The target is a peptidylprolyl isomerase from Thiomicrorhabdus.

Target sequence: MTINRPVSVVEHLLVEHNSHIEIEFQLVLLDGTIVESTQKGETLHFTLGDGTFLPKLEEMLIGLEQGTTAKFTLLPEQAFGLSDPNNIHTMVRQEFPEELALQEGFVIGFETPTGEEVLGTVQKISEHSVLVDFNHPLADKTIIFTATIKALTPRRLSEN

Starting binder sequence: NLALAFLELERLDRGRRRGSRVWVVITVARDTPDTLTLNVQVVFSNPNRGEATFALRPRGQERVLTVARGTKVQDFVVDFDLRYERR

In silico complex, binder last:
Amino acid sequence: MTINRPVSVVEHLLVEHNSHIEIEFQLVLLDGTIVESTQKGETLHFTLGDGTFLPKLEEMLIGLEQGTTAKFTLLPEQAFGLSDPNNIHTMVRQEFPEELALQEGFVIGFETPTGEEVLGTVQKISEHSVLVDFNHPLADKTIIFTATIKALTPRRLSEN
Amino acid sequence: NLALAFLELERLDRGRRRGSRVWVVITVARDTPDTLTLNVQVVFSNPNRGEATFALRPRGQERVLTVARGTKVQDFVVDFDLRYERR
Repeated sequence: MTINRPVSVVEHLLVEHNSHIEIEFQLVLLDGTIVESTQKGETLHFTLGDGTFLPKLEEMLIGLEQGTTAKFTLLPEQAFGLSDPNNIHTMVRQEFPEELALQEGFVIGFETPTGEEVLGTVQKISEHSVLVDFNHPLADKTIIFTATIKALTPRRLSEN
Repeated sequence: NLALAFLELERLDRGRRRGSRVWVVITVARDTPDTLTLNVQVVFSNPNRGEATFALRPRGQERVLTVARGTKVQDFVVDFDLRYERR
């Protein structure tokens, strides 16, 4: 005997690829510094894989069900990597135009020879050189990611 | 500086590059839970020969910055609304 269930009966839906979800989330460092978060009473709405949220973190949401609050502690190797000294470059001061405002802590973008735009942080300015760090700003950071699944809707049958 | 952790910068006029080297300096003017304000300075080695456009994406939002032909230095103040809703 086949049992028909109405579509409105709530099954425990799980986050999967192409799920449309609404989350509350917080991304913090060990010292409590908030890197990113939803505000109180707001949710982030997106479809997994659509580029709206952080792809590295989306994988951790797969398998969670609505109402779940999950907390993940990510070591640097699991998050944005370790700082690589080879990504810290000494650049010749004269290569920078005089009009360019340079100060320690400034983020500088320029085009690589292959046409990519890269961003680096000025670490030190000397008489003849500028030390620029091209590592990800969250390199070497342990990240605490907390997410609450507020709403979860499966992909529509008419969509692929 | 952490406000820029997910910042992307892309030059959109790639097929119209005129050989003038460009630098972009980005600093944070304001960082609150619901807003991000950036100071952006674009500097060319020589006044740019054609319109240049840049996409600035701190996360999920985009602002296109346009620098008119003949510009050596252009400053922008760019505001982003970080309240999270699907675009």

All structures and binding outcomes described here are computed, and none has been measured.

What does Asp31→Gln do to the starting binder? It is predicted to weaken binding greatly. Asp31, in the binder's second strand, has no lasting contact with the target, yet with glutamine the model cannot place the binder reliably. The contacts do not explain this, and the starting design remains the current lead.

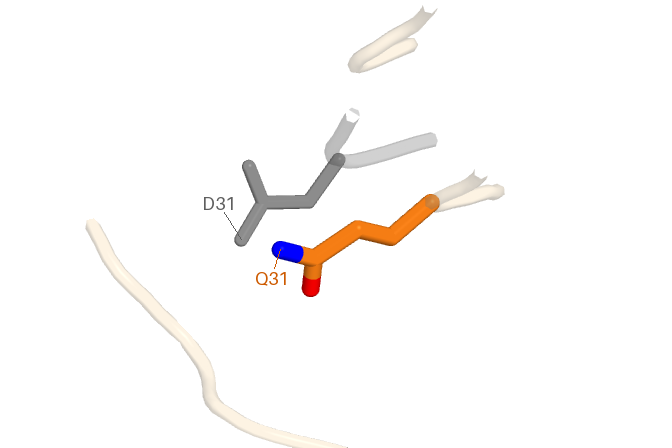
Asp31→Gln is overlaid on the earlier design's pose, with the old side chain gray, the new one orange and no target residue (blue in these close-ups) near enough to draw. In every panel, a dashed line is a polar contact in that particular model; the text goes by what most predictions agree on, which may be fewer bonds.

How does the binder fare with Arg59→Leu? Predicted binding is far weaker. From a binder loop, Arg59 lies against the target's Glu36 and forms a salt bridge with it, whereas the variant has no dependable binding position. Leucine is shorter and uncharged, so the loss of that charge pairing is a likely cause.

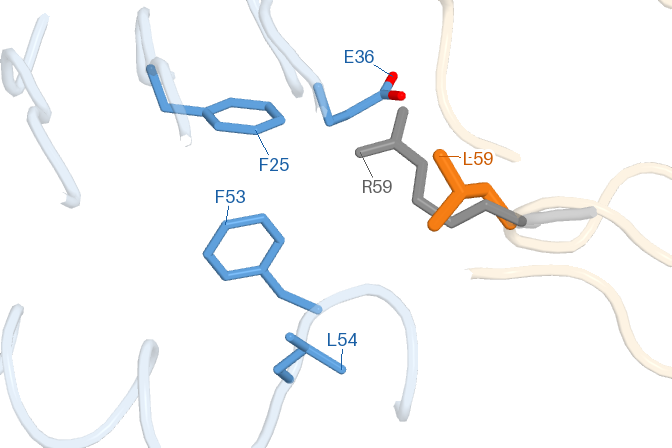
Arg59→Leu is shown with the target's Phe25, Glu36, Phe53 and Leu54.

What follows from Lys72→Pro? The variant is predicted to bind worse. The binder's Lys72, also in a loop, makes a salt bridge to the target's Glu99, while proline keeps no regular contact there. Proline both removes the charge and restricts the backbone, and either change could contribute.

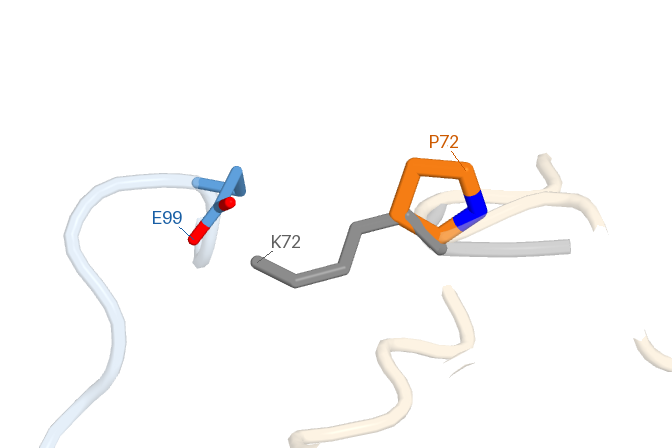
Lys72→Pro is shown with the target's Glu99.

What is the effect of Tyr84→Phe? This variant is much less likely to bind, by the model. Tyr84, in a loop near the binder's C-terminus, rests against the target's Phe25, Thr38 and Leu44 and hydrogen-bonds to Glu36. With phenylalanine, the arrangement of the complex becomes uncertain. The two side chains differ only by a hydroxyl, which suggests that this site needs the polar tip as well as the ring.

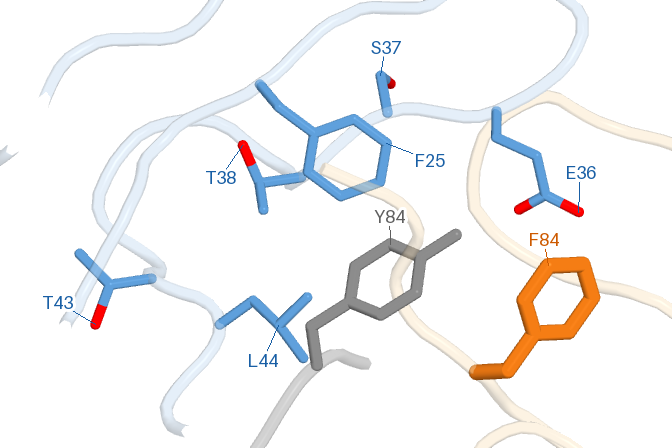
Ty­r84→Phe is overlaid on the earlier design's pose, with the target's Phe25, Glu36, Ser37, Thr38, Thr43 and Leu44.

Where does Ile26→Met leave the design? It is predicted to bind far more weakly. Ile26, in the binder's second strand, pairs with the target's Val107 through a backbone hydrogen bond, and the methionine variant finds no convincing fit. Methionine has the same backbone groups, so the effect is probably indirect: isoleucine branches at its beta carbon and may hold the strand in shape better.

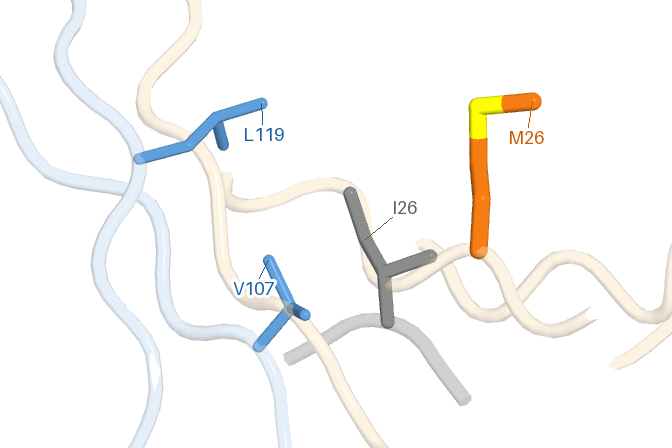
Ile26→Met is overlaid on the earlier design's pose, with the target's Val107 and Leu119.

What happens with Arg11→Gln? Predicted binding is much weaker. Arg11 extends from the binder's first strand to lie against the target's Glu117, but with glutamine the model is unsure where the binder sits. The target's Glu111 is also close, so a long, positive side chain plausibly suits this acidic patch better than a shorter, neutral one.

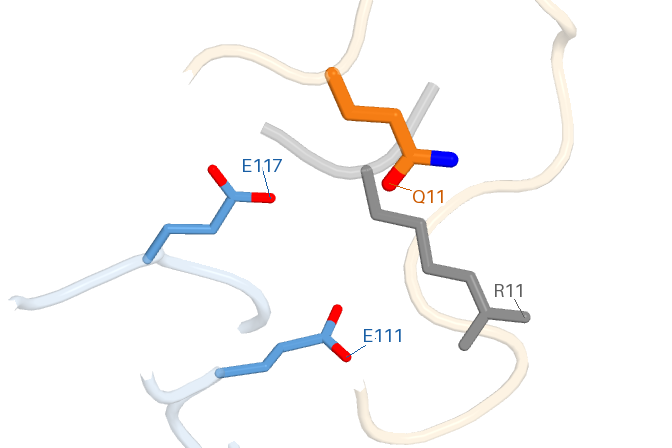
Arg11→Gln is shown with the target's Glu111 and Glu117.

How does Pro33→Glu compare with the current lead? It is predicted to bind much worse. The binder's Pro33 sits in a loop against the target's Gln39, and the glutamate variant yields no trustworthy complex. The edit may loosen a loop that proline keeps rigid, or the added negative charge may be unwelcome near an acidic target.

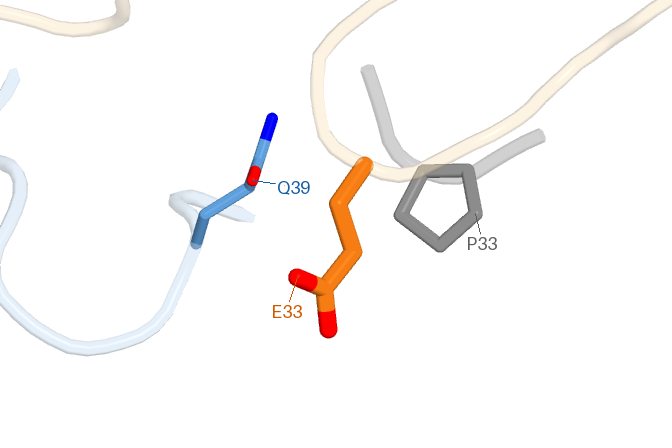
Pro33→Glu is overlaid on the earlier design's pose, with the target's Gln39.

What comes of Leu4→Ala? The edit is predicted to weaken binding sharply. Leu4, in the binder's N-terminal loop, makes a hydrophobic contact with the target's Val107, and with alanine the binder's placement is in doubt. A lone methyl group is probably too short to cover the valine as leucine does.

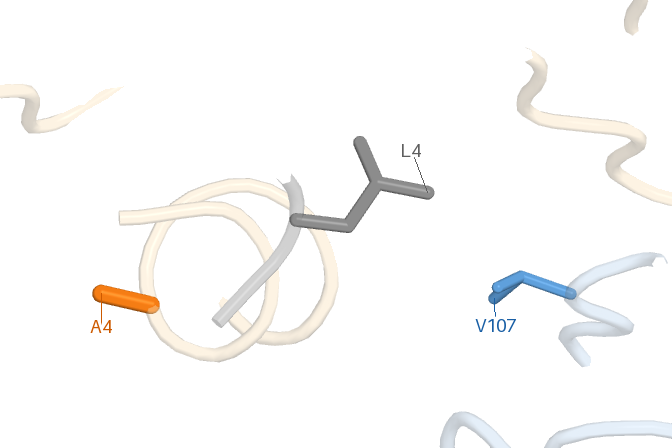
Leu4→Ala is overlaid on the earlier design's pose, with the target's Val107.

What does the model make of Glu10→His? The variant is far less likely to bind, by its estimate. Glu10, in the binder's first strand, only grazes the target's Glu117, yet histidine leaves no well-defined complex. So faint a contact hardly explains the result, though a ring may sit awkwardly between the binder's Leu9 and Arg11, which both meet the target.

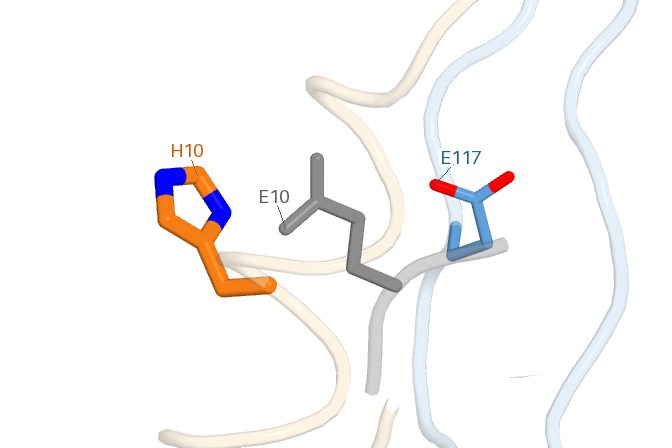
Glu10→His is overlaid on the earlier design's pose, with the target's Glu117.

How does Val24→Ala affect the design? Binding is predicted to be far weaker. The backbone of the binder's Val24 hydrogen-bonds to that of the target's Gly109, while the alanine variant cannot be positioned with confidence. Alanine could make the same bond but favors strands less than valine does. As at position 26, a beta-branched residue may keep the binder's second strand ready to pair.

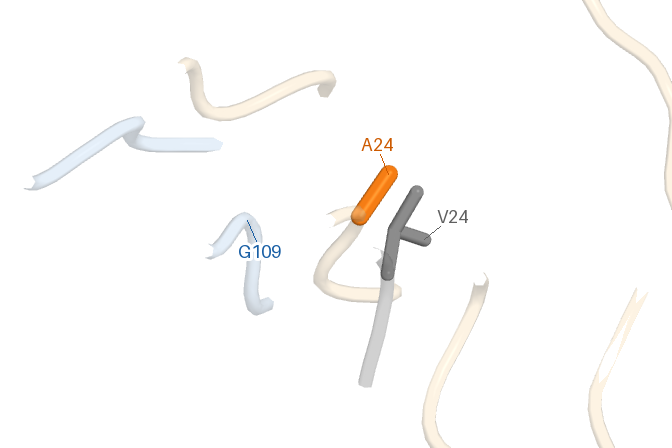
Val24→Ala is overlaid on the earlier design's pose, with the target's Gly109.

And what of Glu10→Tyr? It is predicted to bind far worse. In place of the light touch between the binder's Glu10 and the target's Glu117, there is no reliable picture of the complex at all. Histidine and tyrosine are both aromatic, so this position may accommodate rings poorly, although the contacts do not show why.

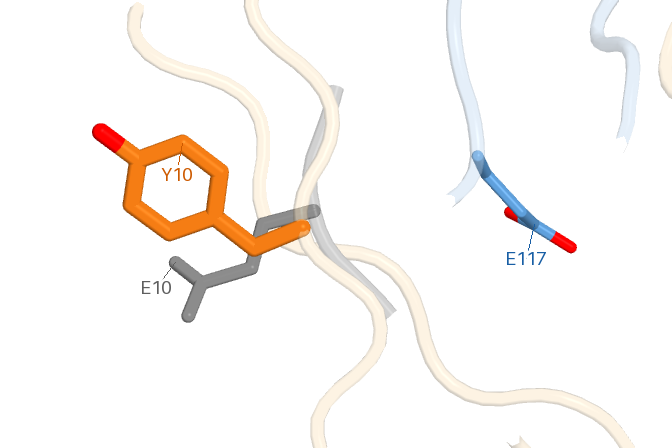
Glu10→Tyr is shown with the target's Glu117.

What changes with Arg69→Lys? The edit is predicted to strengthen binding. Neither side chain at this binder loop position stays in touch with the target, and both are positive. Elsewhere, the binder's Ala5 loses its contact with the target's Pro137, so the contacts offer no reason for the gain. This variant becomes the current lead, and Lys69 is carried forward.

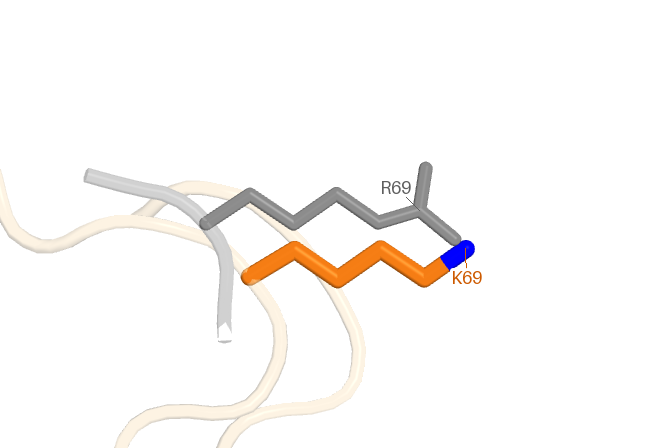
Arg69→Lys is shown, with no target residue near enough to draw.

What does Pro58→His do to that design? The variant is predicted to bind more tightly. Position 58, in the binder's fourth strand, has no persistent target contact with either residue. Elsewhere, the binder's Ala5 regains the target's Pro137 and its Val22 meets the target's Glu111, while its Arg87 loses a salt bridge to the target's Glu22. Proline lacks the backbone NH that strands use for pairing, so replacing it may let the binder settle into a more suitable shape. The current lead now carries both Lys69 and His58.

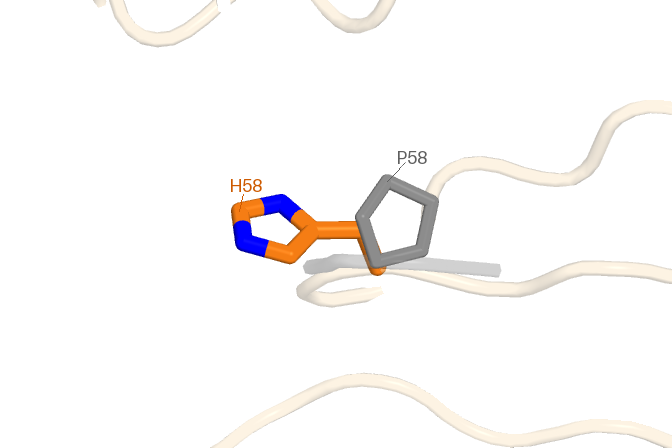
Pro58→His is shown, with no target residue near enough to draw.

How does Phe54→Trp fare? Predicted binding is weaker. Phe54, in the binder's fourth strand, makes no regular contact with the target, whereas tryptophan just reaches the target's Glu117. Meanwhile, the binder's Arg11 loses its salt bridge to the target's Glu111 and its backbone hydrogen bond to Glu117, and the binder's Val22 comes away from Glu111. The larger ring seems to disturb the fit at this acidic patch, and Phe54 stays.

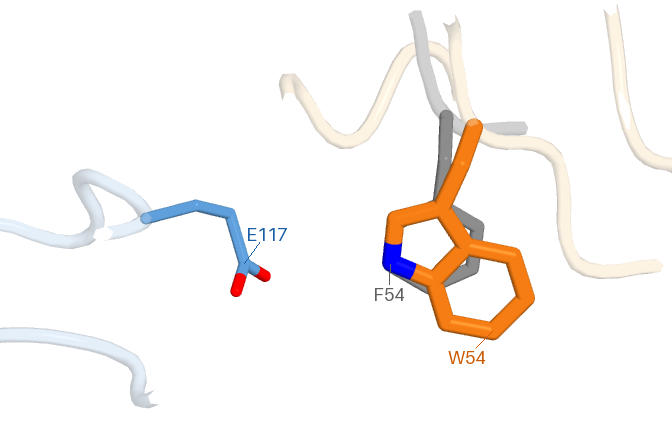
Phe54→Trp is shown with the target's Glu117.

What is the outcome of Glu10→Leu? Predicted binding is about the same. Like glutamate, leucine at this binder position only brushes the target's Glu117. The binder's Arg86 gains a contact with the target's Glu42, and its Arg87 a salt bridge with the target's Glu22, without clear benefit. Position 10 thus appears not to need its charge, which points to ring shape as the trouble with histidine and tyrosine, though those were tried on the starting design. The current lead keeps Glu10.

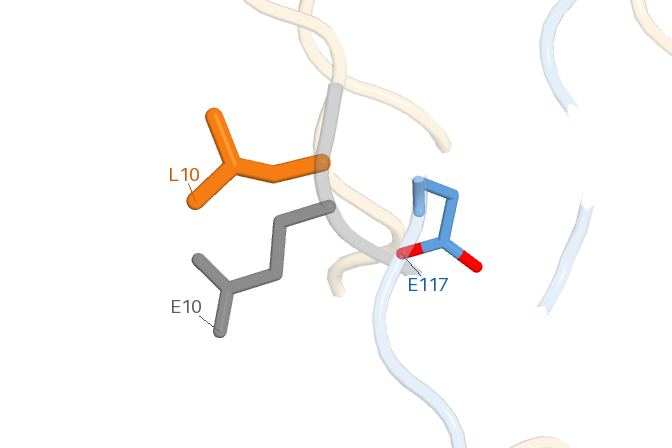
Glu10→Leu is shown with the target's Glu117.

What happens with Asn48→Ser? Predicted binding is essentially unchanged. Neither residue in this binder loop holds a contact with the target, and exchanging one small polar side chain for another plausibly matters little there. The binder's Leu7 loses its contact with the target's Leu119 at no evident cost. The edit is not carried forward.

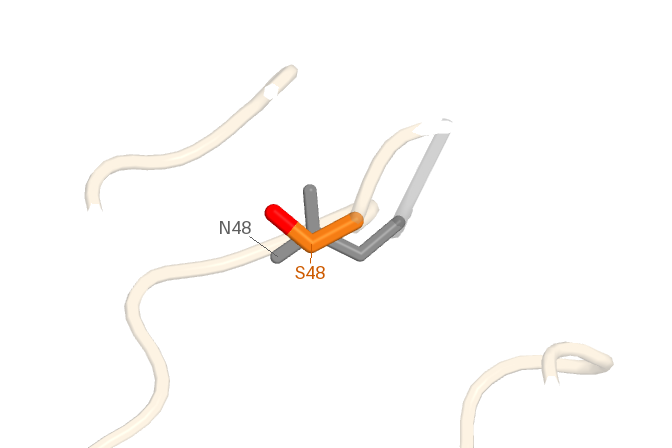
Asn48→Ser is shown, with no target residue near enough to draw.

How does the design respond to Arg86→Tyr? It is predicted to bind more weakly. Arg86, in the binder's C-terminal loop, has no lasting target contact, and tyrosine only skims the target's His45. The binder's Tyr84 gains a backbone hydrogen bond to the target's Glu42, but its Arg11 loses the salt bridge to the target's Glu111, and its Val22 loses touch with that same glutamate. These losses also accompany Phe54→Trp, suggesting that the hold on Glu111 matters more than a new contact at the edge. Arg86 is retained.

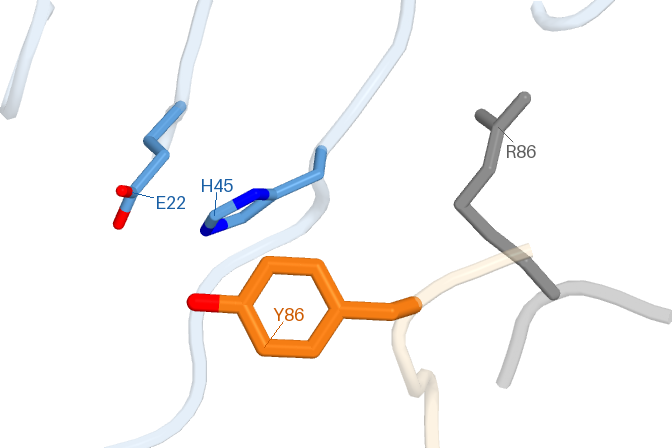
Arg86→Tyr is shown with the earlier binder overlaid on the new pose, beside the target's Glu22 and His45.

The best design overall carries Pro58→His and Arg69→Lys. It is predicted to bind far better than the starting design, and its interface is modelled with confidence.

Final binder sequence: NLALAFLELERLDRGRRRGSRVWVVITVARDTPDTLTLNVQVVFSNPNRGEATFALRHRGQERVLTVAKGTKVQDFVVDFDLRYERR

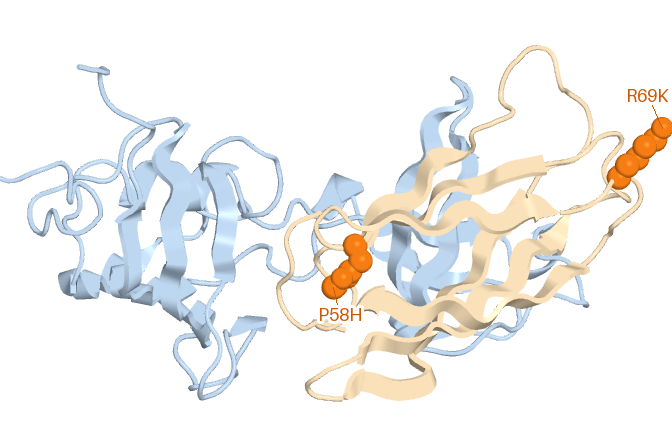
The final complex is shown with the target in pale blue, the binder in pale orange and the side chains that differ from the start as orange spheres.

Against this target, the predictions favor a binder strand that pairs with the backbone of the target's Val107 and Gly109, with beta-branched residues at binder positions 24 and 26. They also favor hydrophobic cover around it, including a side chain as substantial as leucine at binder position 4, against the target's Val107. In the final model, the binder's Trp23 lies among the target's Phe96, Pro97, Leu100, Ile108 and Phe110, its Val25 meets Leu100 and Phe106, and its Phe6 meets Val35 and Phe80, although no variant tests these three binder positions.

The target's glutamates appear to want positive partners: the binder's Arg11 for Glu111 and Glu117, its Arg59 for Glu36, and its Lys72 for Glu99. Binder position 84 is best served by tyrosine, with a ring for the target's Phe25, Thr38 and Leu44 and a hydroxyl for Glu36.

The predictions argue against removing those charges or that hydroxyl, placing an aromatic ring at binder position 10, enlarging the binder's Phe54 or putting tyrosine at its position 86. They favor keeping the binder's Asp31 and Pro33 over the replacements tried. Positions that do not touch the target also deserve attention, since both predicted gains, His58 and Lys69, arise at such sites in the binder.